# A minibinder against a Clostridioides difficile rhodanese-like protein

The surface covered by the binder ran from a set of β-strands across a largely hydrophobic stretch of helices and loops. It belonged to a rhodanese-like domain-containing protein from Clostridioides difficile, and the sequence used may represent one domain of that protein.

Target sequence: MSVIKIEKALKLDKVIFVDVRTEGEYEEDHILNAINMPLFKNNEHNDVGTIYKMQGKHEAIQKGFDYVSYKLKDIYLQAAELALNYDNIVIYCARGGMRSGSIVNLLYH

Starting binder, 70 residues: MKEWYFLEGYGEEEEEDEFEDIIDAFAYGLAKVLPELFKEFKKGKGNEEKILKKLEKMLKFYILKFFKNQ

This is the structural model for those sequences.
């Protein structure tokens, strides 16, 4: 697994972008042609955020893992299907860096 | 051969957001683990339970590693 910059990722052949953000974040904006495979649904993301503010980082990580653990099989099966159909799989979650082309252009300066 | 990437996130250059760091750690962990598990699946190992247990263990490891490499 490699870390890749958006400009290089956009030039890959047979590429699929996988947005692992919430369904709400994906609907608001996303990389063109990306699919959504949320690690946290809207309510789960909000719950983890509340736990972070009320209880702290450690408790938020524990709760986050609990939410992700019960969906690991589905995540694995979806990822396996993508690997059958695409040569390059690019996973992303960075909201600020991925919201618009303006932010992308700024990051490559 | 399949290539797996994690897209570099750096749009929030000035603002540190510990909660978003937690979310990014899960995404990073997933991106590290899935290629390894796909390789094991292709070897015809049908023990789904062991594969999922390994996924959980590796995910925890890489999440913690993400925070240590900040």
């Amino acid at each position: 697994m490699s870390v890749i910059k958006i400009e290089k990722a956009l030039k890959l052949d047979k590429v699929i972008f996988v947005d692992v953000r919430t369904e709400g974040e994906y609907e608001e904006d996303h990389i063109l042609n990306a699919i959504n495979m949320p690690l946290f649904k809207n309510n789960e993301h909000n719950d983890v955020g509340t736990i972070y503010k009320m209880q702290g980082k450690h408790e938020a990580i524990q709760k986050g893992f609990d939410y992700v653990s019960y969906k690991l099989k589905d995540i694995y099966l979806q990822a396996a299907e993508l690997a059958l159909n695409y040569d390059n799989i690019v996973i992303y979650c960075a909201r600020g860096g991925m919201r618009s082309g303006s932010i992308v252009n700024l990051l490559y300066h | 051969m399949k290539e797996w990437y994690f897209l570099e996130g750096y749009g929030e250059e000035e603002e540190e957001d510990e909660f978003e760091d937690i979310i990014d750690a899960f995404a990073y962990g997933l991106a590290k683990v899935l290629p390894e598990l796909f390789k094991e699946f292709k070897k015809g190992k049908g023990n789904e339970e062991k594969i999922l247990k390994k996924l959980e263990k590796m995910l925890k490891f890489y999440i913690l590693k993400f925070f240590k490499n900040q």

The binder's single strand formed backbone hydrogen bonds with target S2 and I4 on one side and target D87, I89 and I91 on the other. Its helix 1 stretched from target Y52 past F40 and C93 to Y76, while its helix 2 lay along target K73, L72, F65 and I61.

All structures and binding outcomes here were computational predictions, and none was measured. Each trial edited the best binder so far, called the incumbent, and was judged against it.

## The binder's helices

Trial 1 made E56N in helix 2, where the glutamate had rested against target L72. The variant was predicted to engage the target about as strongly as the incumbent did and was not kept. The asparagine retained that contact and added a hydrogen bond to target S69, which may have done little more than replace a bond to water.

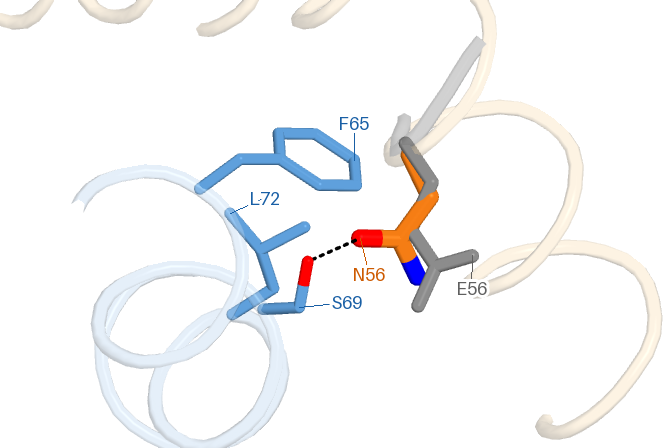
E56N beside target F65, S69 and L72, with the old side chain in gray, the new one in orange and target residues in blue. Each close-up shows one of several predicted models, with close polar atoms joined by dashes; a bond that most other predictions lack is treated as absent in the text.

Trial 2 made E48R, reversing the charge of a helix 2 residue that had formed a salt bridge with target K73. Per the model, E48R probably did not alter affinity, and the incumbent stayed. The arginine lost the bridge and only grazed target L77, suggesting that this charge pair contributed little.

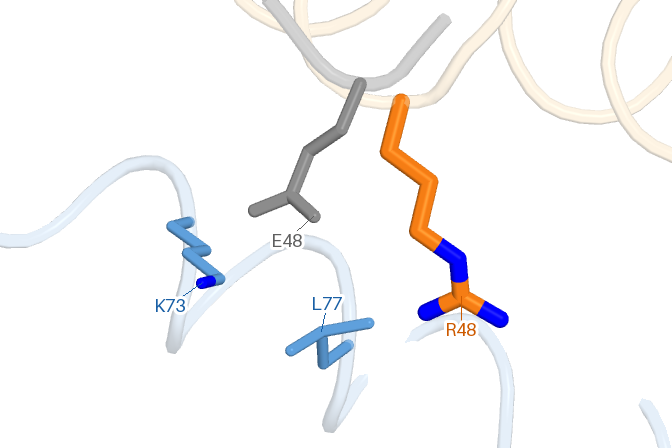
E48R with target K73 and L77.

Trial 3 made G29A in helix 1, at a glycine with no consistent target contact. After G29A, the binder was predicted to bind tighter, and it became the incumbent. The alanine made no lasting contact either, but binder F38 gained target Y76 and A79 while binder F41 lost Y76. Alanine favors a helix more than glycine does, so the benefit may have come from a steadier, better seated helix.

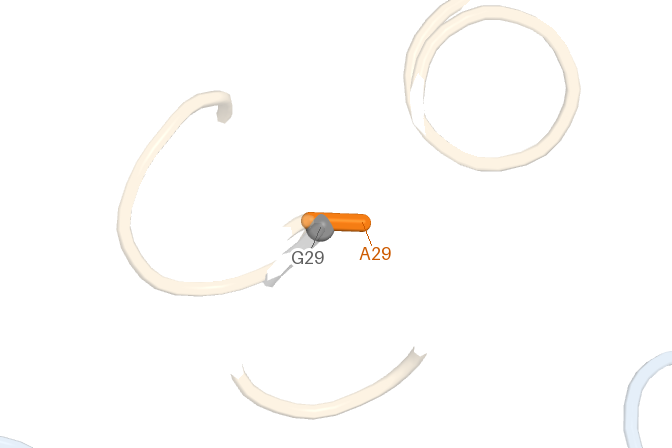
G29A, with no target residue near enough to be drawn.

## The strand and the helical contacts

Trial 4 combined Y5S+I22Y+L59I. In the strand, binder Y5 had touched target S2, I4, L12, N88 and V90. Binder I22 in helix 1 had met target Y52, K57 and I61, and binder L59 in helix 2 had brushed target F65, V68 and L72. Together the edits made the binder bind far worse in the prediction, and they were dropped.

The serine kept the backbone pairing and hydrogen-bonded to target S2, but of the tyrosine's packing partners it retained only I4. The new Y22 reached toward target F40, V48 and G64, and I59 leaned on target L72. Losing the strand's aromatic ring was a plausible cause, though the trial could not separate the edits.

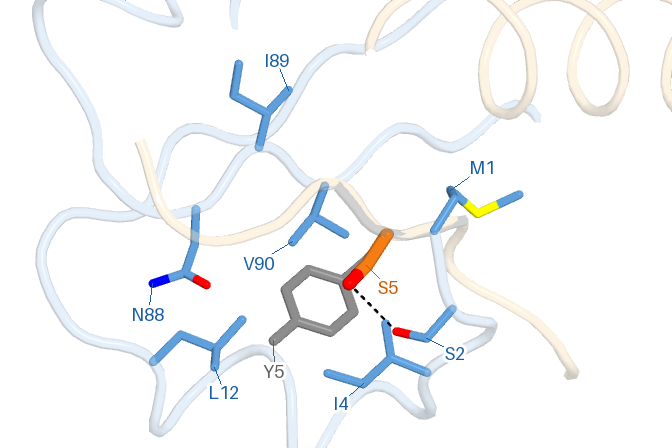
Y5S among target M1, S2, I4, L12, N88, I89 and V90.

Trial 5 made L37I in helix 1, where the leucine had lain against target Y76. The binder ended up with better predicted binding, and L37I was carried forward. The isoleucine touched the same tyrosine. Farther off, binder F6 gained target M98, and binder Y10 gained target I31 and a backbone hydrogen bond to target R95. A small adjustment in seating may have helped, as the local contact did not explain the gain.

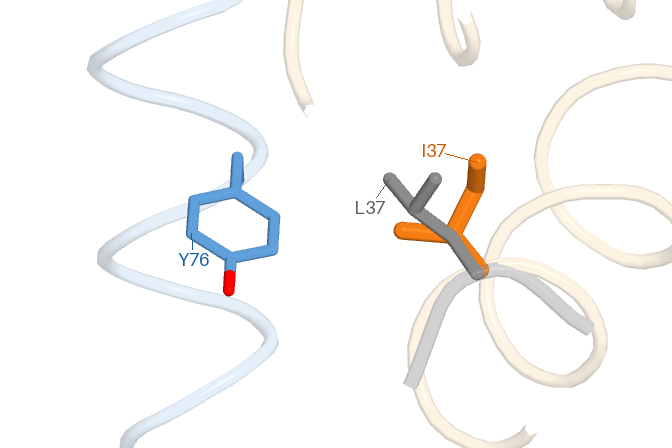
L37I next to target Y76.

Trial 6 made Y5D alone, replacing the tyrosine that lay over target I4, L12 and V90 and paired through its backbone with target I89 and I91. The computed outcome relative to the incumbent was a large loss, and the edit was discarded. The aspartate held no stable contact, and the binder shifted on the target. A short, charged side chain probably could neither fill this mostly hydrophobic site nor tolerate burial there.

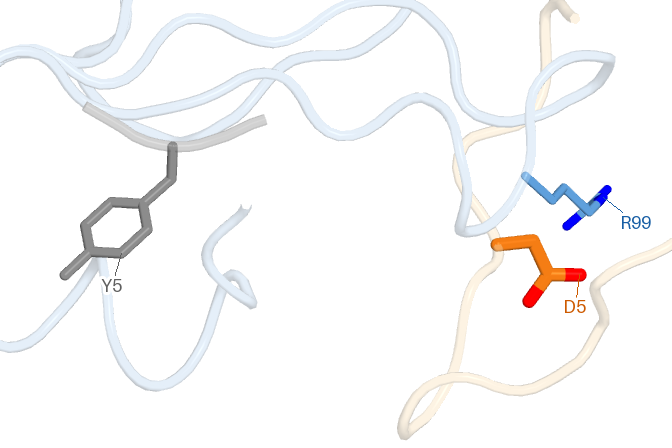
Y5D with target R99, the old binder being overlaid on the new pose.

Trial 7 made W4M in the strand, where the tryptophan had contacted target A79, I89 and I91. The variant was modelled as engaging the target about as strongly as the incumbent, which remained in place. Methionine gave up A79 but kept the isoleucines and the backbone bond to target S2, so a smaller hydrophobic side chain appeared sufficient.

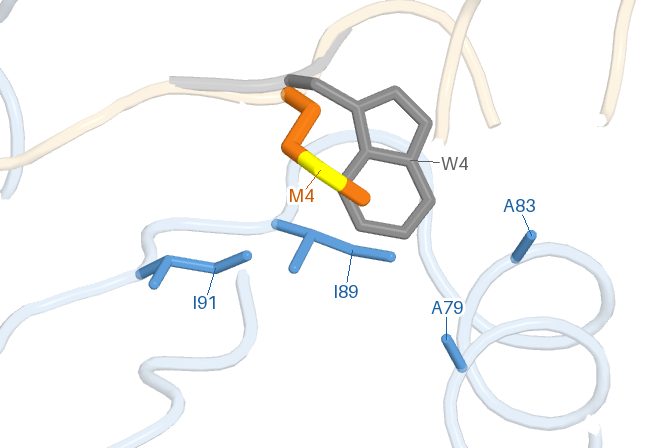
W4M near target A79, A83, I89 and I91.

Trial 8 made F6Y at the strand residue that had touched target I91, C93 and M98. According to the model, affinity probably stayed the same, and the edit was not adopted. The tyrosine lost those side-chain contacts but preserved the backbone bonds to target S2 and I4, which may have mattered more at this position.

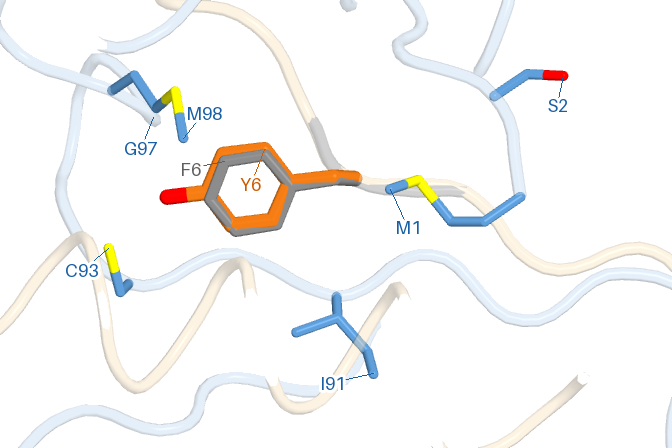
F6Y with target M1, S2, I91, C93, G97 and M98.

Trial 9 combined W4M+D24I+L55G. Binder W4 had contacted target A79, I89 and I91, D24 in helix 1 had met target C93 and I103, and L55 in helix 2 had rested on target L72. After these edits, the binder was expected to bind tighter, and all were carried forward.

Binder M4 behaved as before, I24 touched target C93, and G55 scarcely reached target L72. Since W4M alone had been neutral, the gain presumably involved the other edits or their combination. Removing a charge from beside target C93 could have made that surface easier to bury, but D24I was not tested alone.

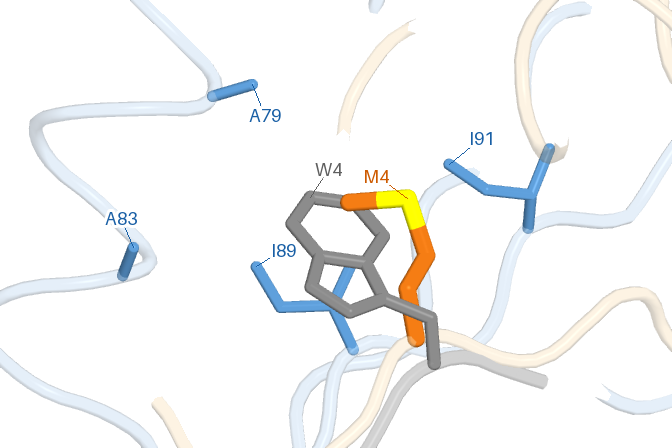
W4M, as part of the combined edit, with target A79, A83, I89 and I91.

## The contact face of helix 1

Trial 10 made F26M, replacing a ring set among target F40, I61, G64, F65 and V68. In the prediction, this made the binder bind no differently, and the incumbent stood. Methionine kept all of those partners except V68, and its flexible nonpolar chain probably filled much of the same space.

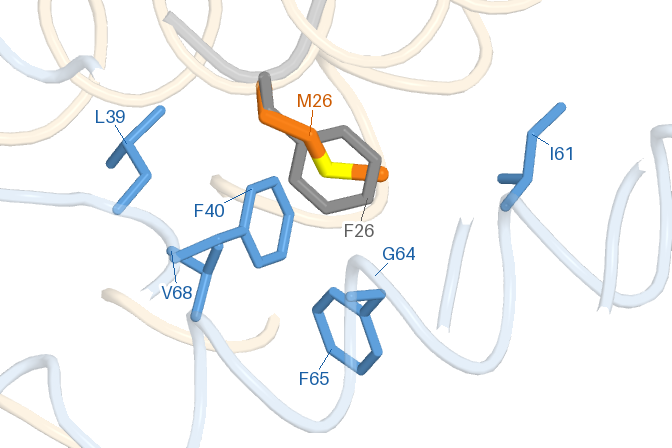
F26M among target L39, F40, I61, G64, F65 and V68.

Trial 11 combined F26M+F41Q+G46E. Binder F26 had occupied the same patch, F41 had by then regained target Y76, and loop residue G46 had no regular partner. The binder ended up binding about as well as before in the model, so none of the edits was kept. The methionine repeated its contacts, the glutamine only skimmed target Y76, and the glutamate found no partner. The ring of binder F41 thus seemed dispensable, perhaps because binder I37 and other neighbours also covered that tyrosine.

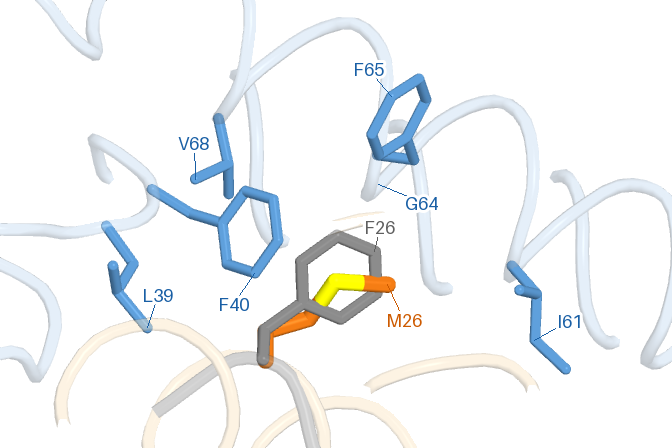
F26M, as part of the combined edit, with target L39, F40, I61, G64, F65 and V68.

Trial 12 made I23M, where the isoleucine had touched target F40 and H45. Against the incumbent, the predicted outcome was a wash, and the edit was set aside. Methionine reached the same residues and apparently served equally well. A salt bridge also appeared between binder E20 and target R99, without evident benefit.

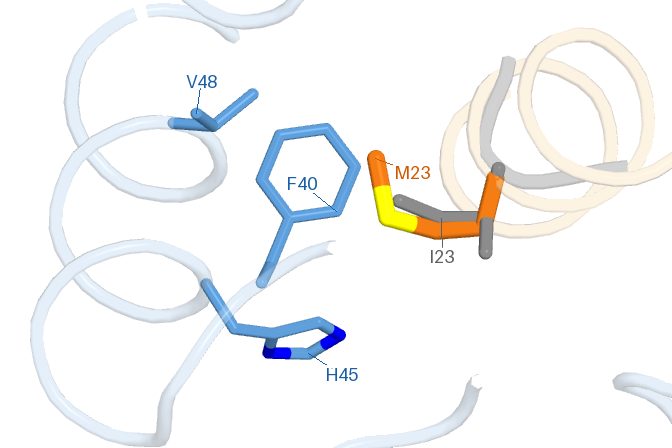
I23M beside target F40, H45 and V48.

## Helix 2

Trial 13 made F67L near the binder's C terminus, where the ring had lain against target K57 and I61. The variant was predicted to engage the target more strongly than the incumbent did, and replaced it. Leucine touched only target I61, while binder I37 gained target L72. The smaller side chain may have let the helices settle more favorably, although the contacts gave no firm explanation.

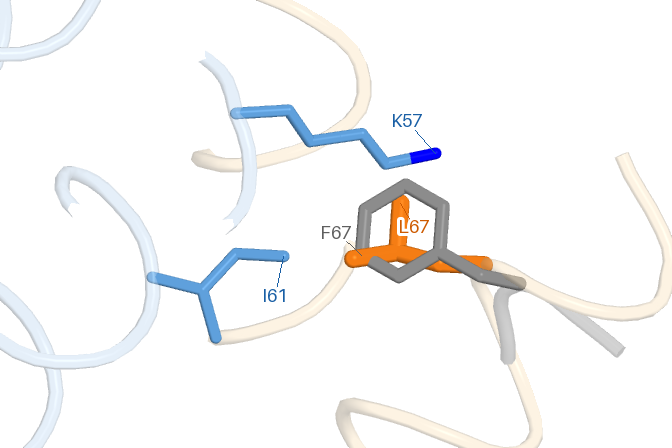
F67L with target K57 and I61.

Trial 14 made K50E at a lysine that had no persistent contact with the target. Per the model, the reversal probably left affinity unchanged, and it was not retained. The glutamate also stayed clear of the target, which likely explained why its charge mattered little.

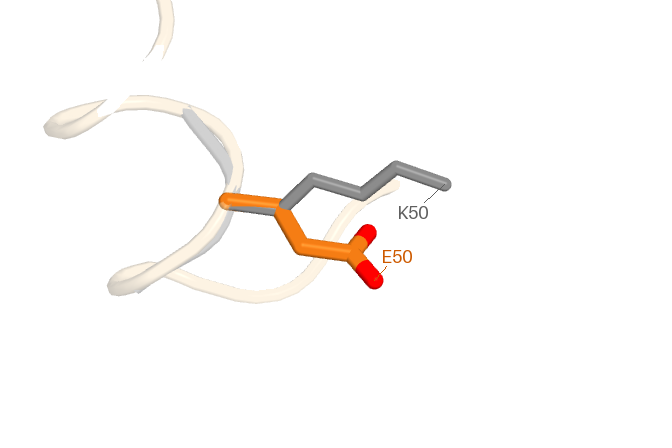
K50E, with no target residue close enough to show.

## The middle of helix 1 and the N-terminal loop

Trial 15 made L30Y in helix 1, where the leucine had nestled against target L39 and I75. After L30Y, the binder was predicted to bind more loosely, so the leucine stayed. Tyrosine reached the same partners, but binder L34 lost target A79 and binder F38 lost target A83. The larger, hydroxyl-bearing ring probably fitted this nonpolar site poorly and eased the later turns of the helix away.

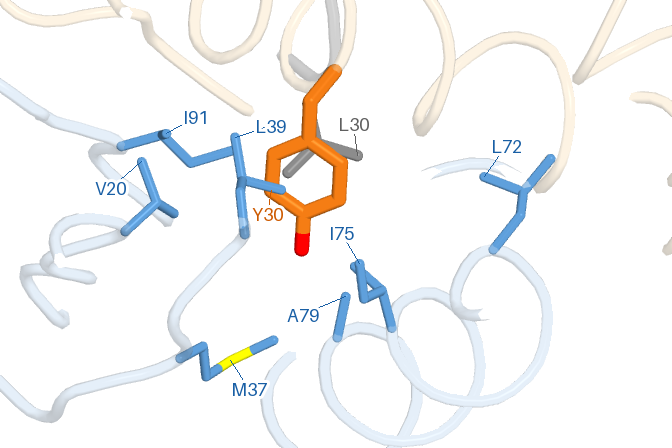
L30Y among target V20, M37, L39, L72, I75, A79 and I91.

Trial 16 made K2P in the N-terminal loop, where the lysine had formed a backbone hydrogen bond and a salt bridge with target D87. The edit made no appreciable difference to modelled binding and was not kept. Proline gave up both bonds and lay against target A83 and I89, which binder M1 released. The loop seemed able to trade one arrangement for another at little cost.

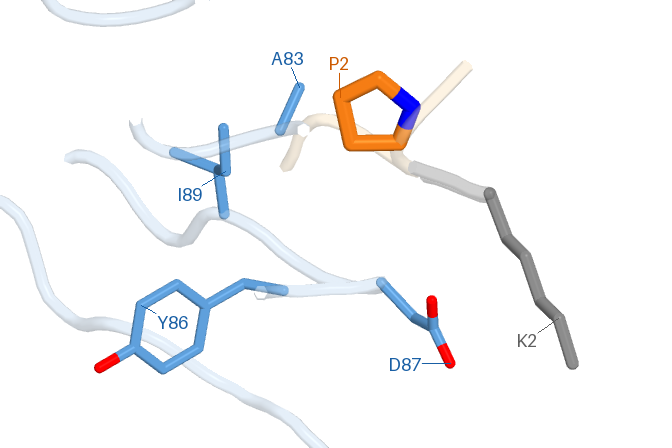
K2P with target A83, Y86, D87 and I89.

## The whole interface

The best design was the incumbent from trial 13, carrying W4M+D24I+G29A+L37I+L55G+F67L. It was predicted to bind far better than the starting design, and its interface was modelled with confidence.

Final binder: MKEMYFLEGYGEEEEEDEFEDIIIAFAYALAKVLPEIFKEFKKGKGNEEKILKKGEKMLKFYILKFLKNQ

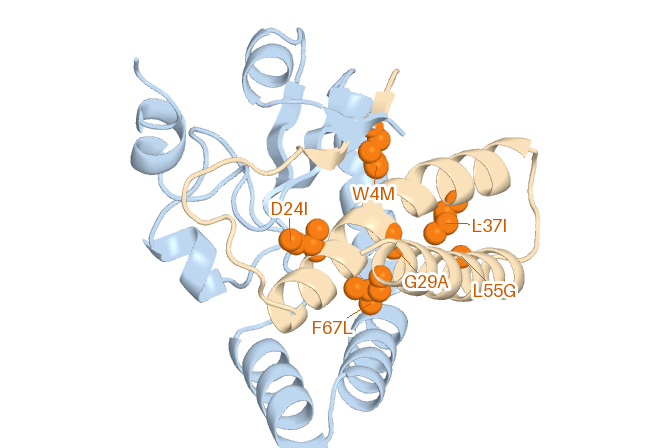
The final complex, with the target in pale blue, the binder in pale orange and side chains that differ from the start as orange spheres.

The predictions favored a binder strand paired on both edges, with target S2 and I4 on one side and target D87, I89 and I91 on the other. Binder Y5 appeared to anchor it over target I4, L12 and V90. Its neighbours were more permissive, with position 4 accepting tryptophan or methionine and position 6 phenylalanine or tyrosine.

Along the binder's helices, they favored a hydrophobic face with well-fitted side chains: isoleucine or methionine at 23, phenylalanine or methionine at 26, leucine at 30, isoleucine at 37 and leucine at 67, supported by alanine at 29. Isoleucine at 24 and glycine at 55 were favored only as part of a combination. Changing peripheral charges or adding a hydrogen bond there brought no predicted gain. The changes to avoid were a bulky polar ring at binder position 30 and a short charged residue, or probably any small polar one, in place of binder Y5.